Side-chain choices for a minibinder against a B12-binding domain

An exposed strand edge flanked by helices poses a mixed chemical problem: a binder must satisfy backbone hydrogen bonds while accommodating both oily and charged side chains. Here that surface belongs to a cobalamin B12-binding domain-containing protein from uncultured Acetatifactor sp. All structures and binding effects below are computed, and none is measured.

Target sequence: MQRCAVDFKFLLVAINAKYIHSNPAVYSLRACAGEKLRRHVELAEYTINQPMAEILADIYARRPDAMGFSCYIWNWRLVRELLGELPKLLPDAAVWLGGPEVSYDADVILREYPQVAGIMVGEGEATFRELLDYYVNGARAAGREGEEPVAKAGSEGEEPVAGAGSGGEEPVAGAG

Starting binder: MELKPAEFEADGYRYRFEIVNEDAWSLAAFDEAAGSPEPSGTLYIRRTPESPRLLADFLERLLQ

The binder has 64 residues, so all higher numbers belong to the target. Its fourth strand pairs with the target backbone through S40, T42, Y44 and R46. Each variant is made from, and compared with, the best design so far, and only improvements carry forward.

Once Y13S and T42W are made, the predicted interaction is undermined. Y13, on the binder's second strand, had rested against target A126, while T42 shared a backbone hydrogen bond with V121. The variant has no reliable placement. Lost aromatic packing or added bulk could be responsible.

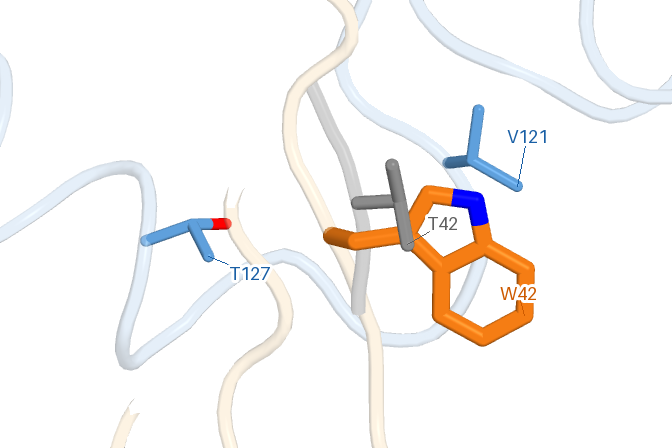
T42W beside target V121 and T127, with the old side chain gray, the new one orange and target residues blue. Throughout, dashed lines are the polar contacts of just the one model drawn; the description keeps to bonds found in a majority of the models.

The D11E variant is expected to keep about the same affinity. The loop aspartate sits near a like charge, target E130. As the binder shifts, the longer glutamate just grazes R129, apparently too little contact to matter.

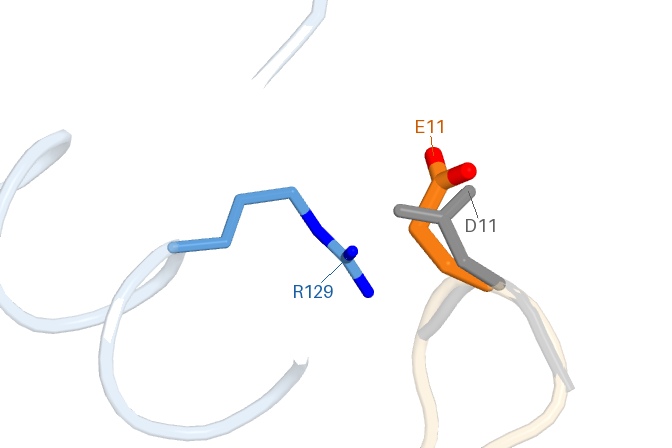
D11E near target R129, with the old binder laid onto the new pose.

Variant E60D is predicted to be affinity-preserving. This helix position has no steady partner as glutamate, and as aspartate it only brushes target E158 and E159 in a shifted pose.

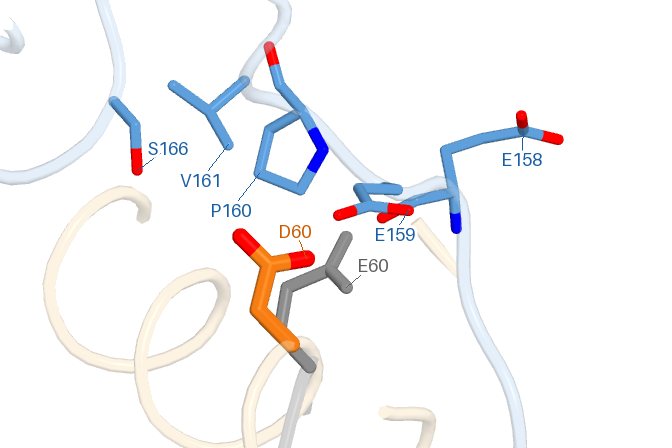
E60D near target E158 and E159, with the old binder laid onto the new pose.

Once Y15V is made, the modelled interaction weakens. The second-strand tyrosine had lain against target A126 and E130, and with valine the binding arrangement is uncertain. A short, branched side chain probably cannot cover the same stretch of helix.

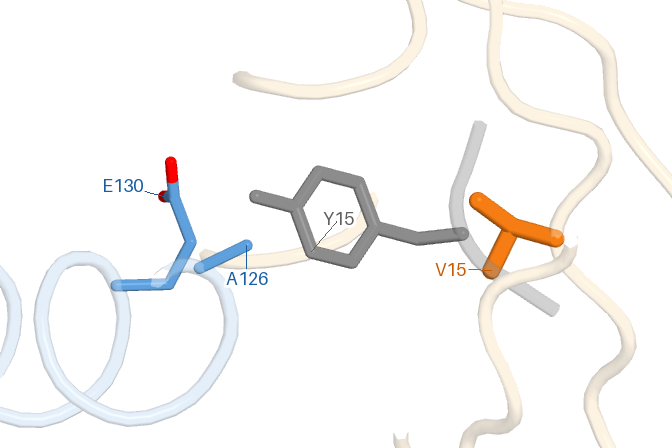
Y15V with target A126 and E130.

The D23R variant is predicted to gain affinity and becomes the best design so far. The loop aspartate had formed a salt bridge with target R111. Arginine bridges to D107 instead and still lies against R111, despite their like charges. Its reach may allow a new pairing that outweighs the repulsion.

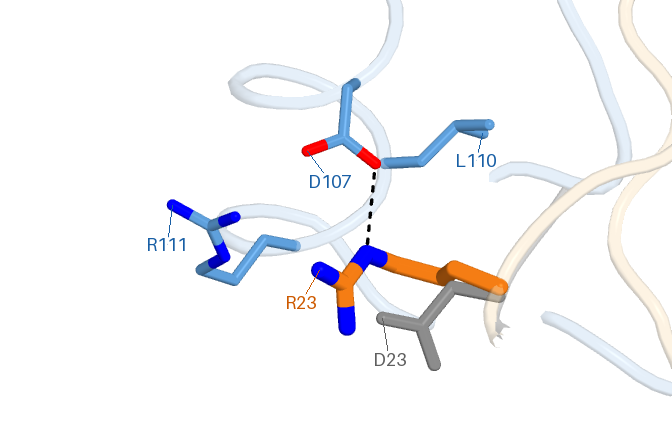
D23R with target D107, L110 and R111.

Variant E50D is computed to be affinity-preserving. Shortening this helix side chain removes a glancing contact with target Y134, and the binder shifts. That contact presumably contributes little.

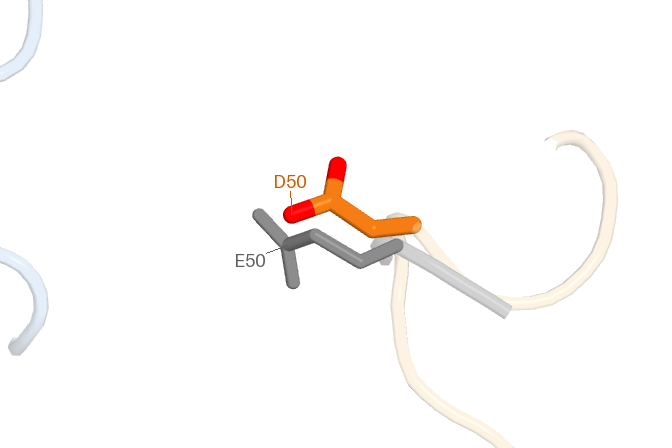
E50D, with the old binder laid onto the new pose and no target residue close enough to draw.

Once G41L is made, the predicted interaction is severely undermined. G41 sits in the pairing strand, lightly touching target V121, G122, E123 and T127, and the variant finds no convincing pose. Glycine has no side chain, so leucine probably prevents the backbones from approaching closely.

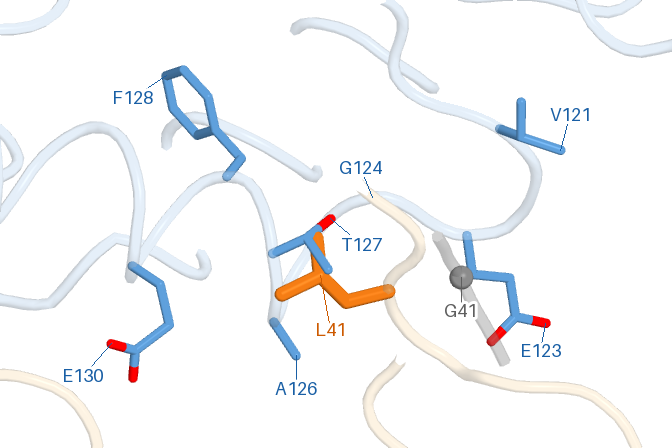
G41L near target V121, E123 and T127, with the variant laid onto the earlier design's pose.

The T42I variant is expected to retain its affinity. The binder shifts, but the hydrogen bond to target V121 survives. That bond uses the backbone, and isoleucine shares threonine's strand-friendly branching, which may explain the tolerance.

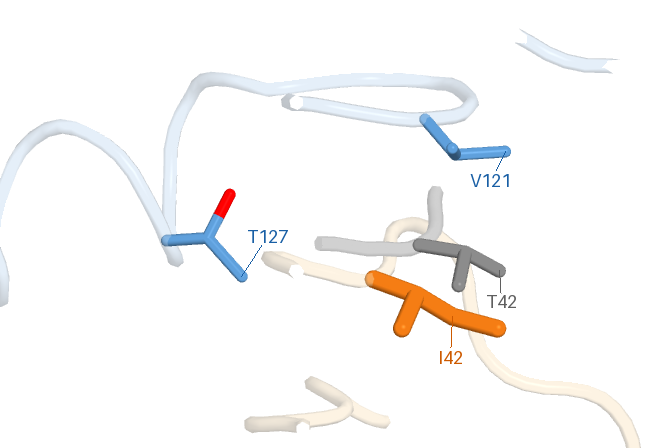
T42I with target V121 and T127.

Variant E60F is modelled as affinity-preserving. Although the pose changes, neither the acid nor the aromatic ring finds a lasting partner from this helix position. Extra hydrophobic surface seems to offer nothing without something to cover.

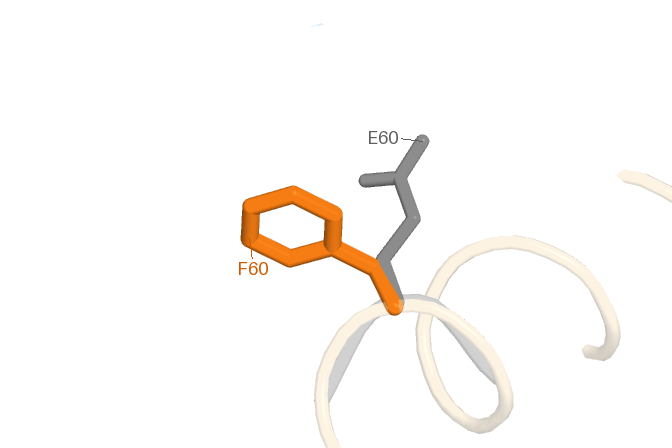
E60F, with the old binder laid onto the new pose and no target residue within drawing distance.

Once R46F and R61L are made, predicted binding falls sharply. Strand residue R46 had hydrogen-bonded to the backbone of target L110, Y113 and V116, packed against L110, P114 and A117, and paired its own backbone with A117. Helix residue R61 had formed salt bridges with E130 and D133. Neither new side chain can make such polar bonds, and no dependable pose emerges, but the two effects cannot be separated.

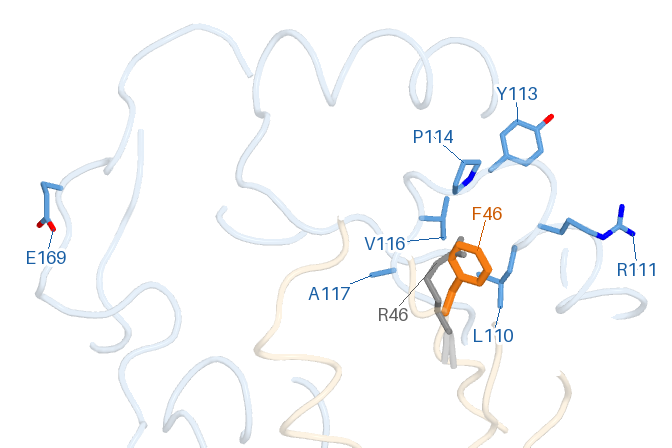
R46F with target L110, Y113, P114, V116 and A117.

The I45M variant is predicted to keep about the same affinity. Both hydrophobic side chains lean on target W96 from the pairing strand. Binder F58 also gains contact with Y134, without a clear overall benefit.

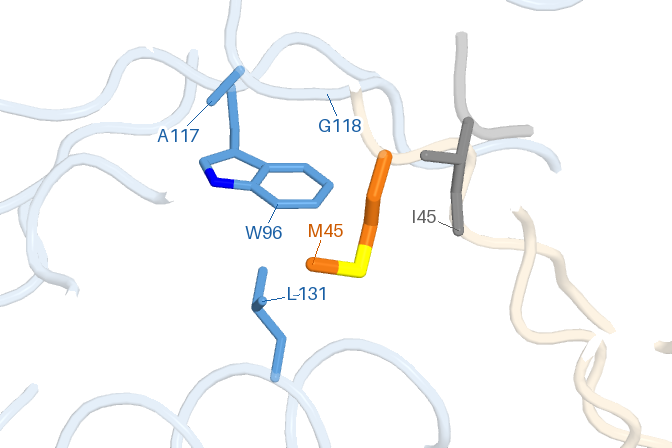
I45M with target W96, A117, G118 and L131.

Variant G41F is computed to be strongly affinity-lowering. Glycine's light contacts with target V121, G122, E123 and T127 again give way to an uncertain placement. Phenylalanine fares like leucine, suggesting that there is no room for bulk here.

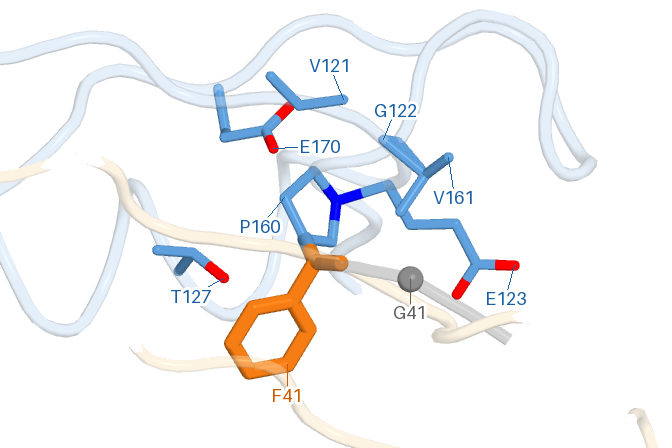
G41F with target V121, G122, E123 and T127.

Once E50N and E60Y are made, the modelled interaction is preserved. The binder shifts, position 50 loses its faint touch on target Y134, and Y60 only skims P149. Both helix positions appear peripheral.

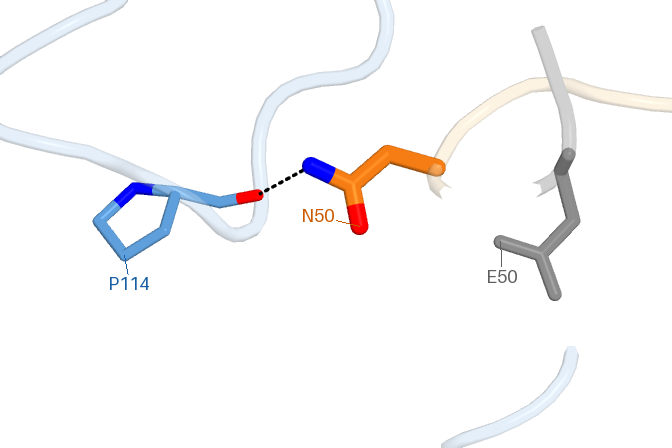
E50N near target P114, with the old binder laid onto the new pose.

The L62R variant is expected to gain affinity, and the mutation joins D23R in the best design so far. Leucine had no steady partner, whereas arginine reaches from the helix to form salt bridges with target E130 and D133. In the shifted pose, binder R61 loses its bridges to those same acids and F58 settles against Y134. The benefit may therefore come from a better-seated helix, since the bridges merely change hands.

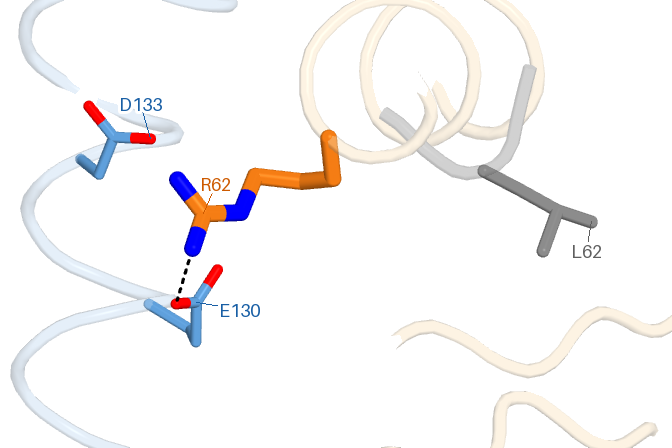
L62R with target E130 and D133, with the old binder laid onto the new pose.

The variant combining P52S and L54R is predicted to be strongly affinity-enhancing, and both helix mutations carry forward. L54 had only grazed target Y134, but R54 lies against it and hydrogen-bonds to the backbone of Y135, a double role suited to arginine's long stem and polar tip. The binder shifts, its R61 regains the bridge to D133, and its L27 loses packing against E130. Position 52 makes no steady contact either way, though removing proline could let the helix adjust, so neither mutation can take sole credit.

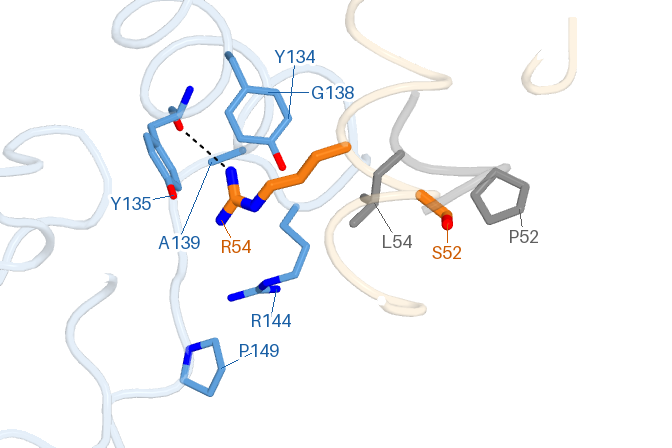
L54R and P52S with target Y134, Y135, G138 and A139.

Once L27N and R46L are made, the computed interaction is greatly weakened, with no trustworthy pose. L27, on the third strand, had only brushed target T127 and E130, while R46 had bonded to the backbone of L110, Y113 and V116. Leucine's side chain cannot donate those hydrogen bonds, which makes it the likelier cause, although L27N may contribute.

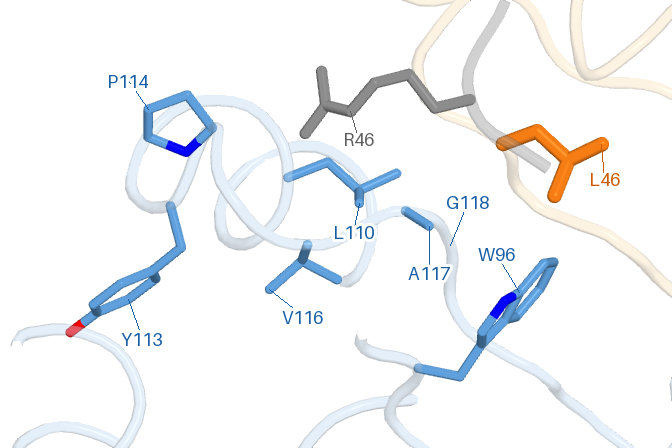
R46L with target L110, Y113, P114, V116 and A117.

The Y13W variant is predicted to hold its affinity. The larger second-strand ring keeps the contact with target A126 and extends to E125, but the added contact brings no clear gain.

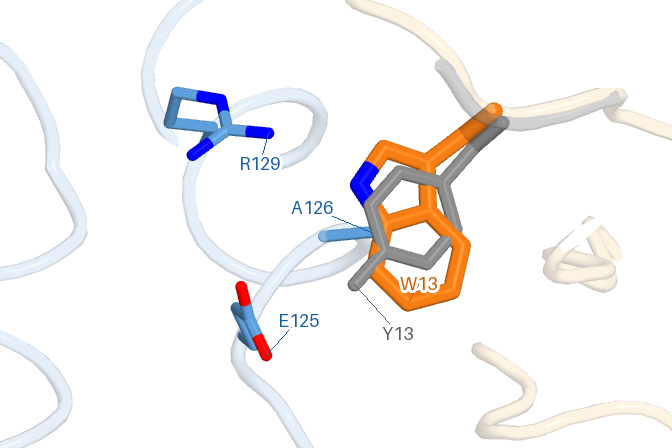
Y13W with target E125, A126 and R129.

The best design overall carries D23R, P52S, L54R and L62R. It is predicted to bind far better than the start, with a confidently modelled interface.

Final binder: MELKPAEFEADGYRYRFEIVNERAWSLAAFDEAAGSPEPSGTLYIRRTPESSRRLADFLERRLQ

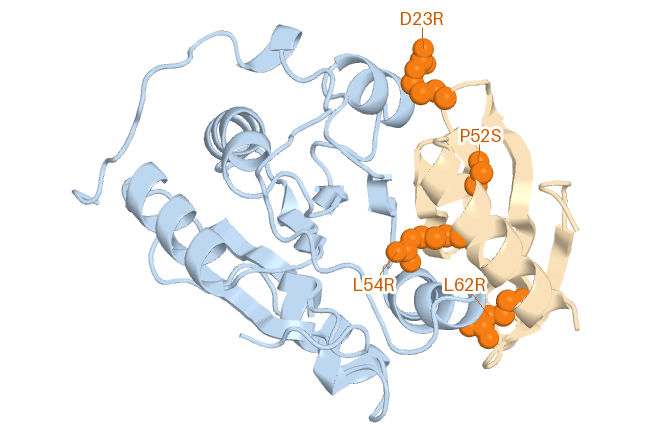
The whole final complex, with the target pale blue, the binder pale orange and side chains that differ from the start as orange spheres.

The predictions favor a binder whose strand pairs with target E123, V121, I119 and A117 through positions 40, 42, 44 and 46, with glycine at 41. Hydrophobic L43 covers target W96, M120, T127 and L131, while Y44 covers A106 and V121. Aromatic rings at binder positions 13 and 15 suit the helix around A126.

Around that core, they favor arginine at 23 for target D107 and at 62 for E130 and D133. Arginine also appears suited to 46, facing the backbone of L110, Y113 and V116, and to 54, facing Y134 and Y135 with serine at 52, though that evidence comes from paired mutations. Binder positions 11, 45, 50 and 60 tolerate the replacements tried. The changes to avoid are bulk at 41, a small residue such as valine at 15 and, probably, a hydrophobic replacement for R46.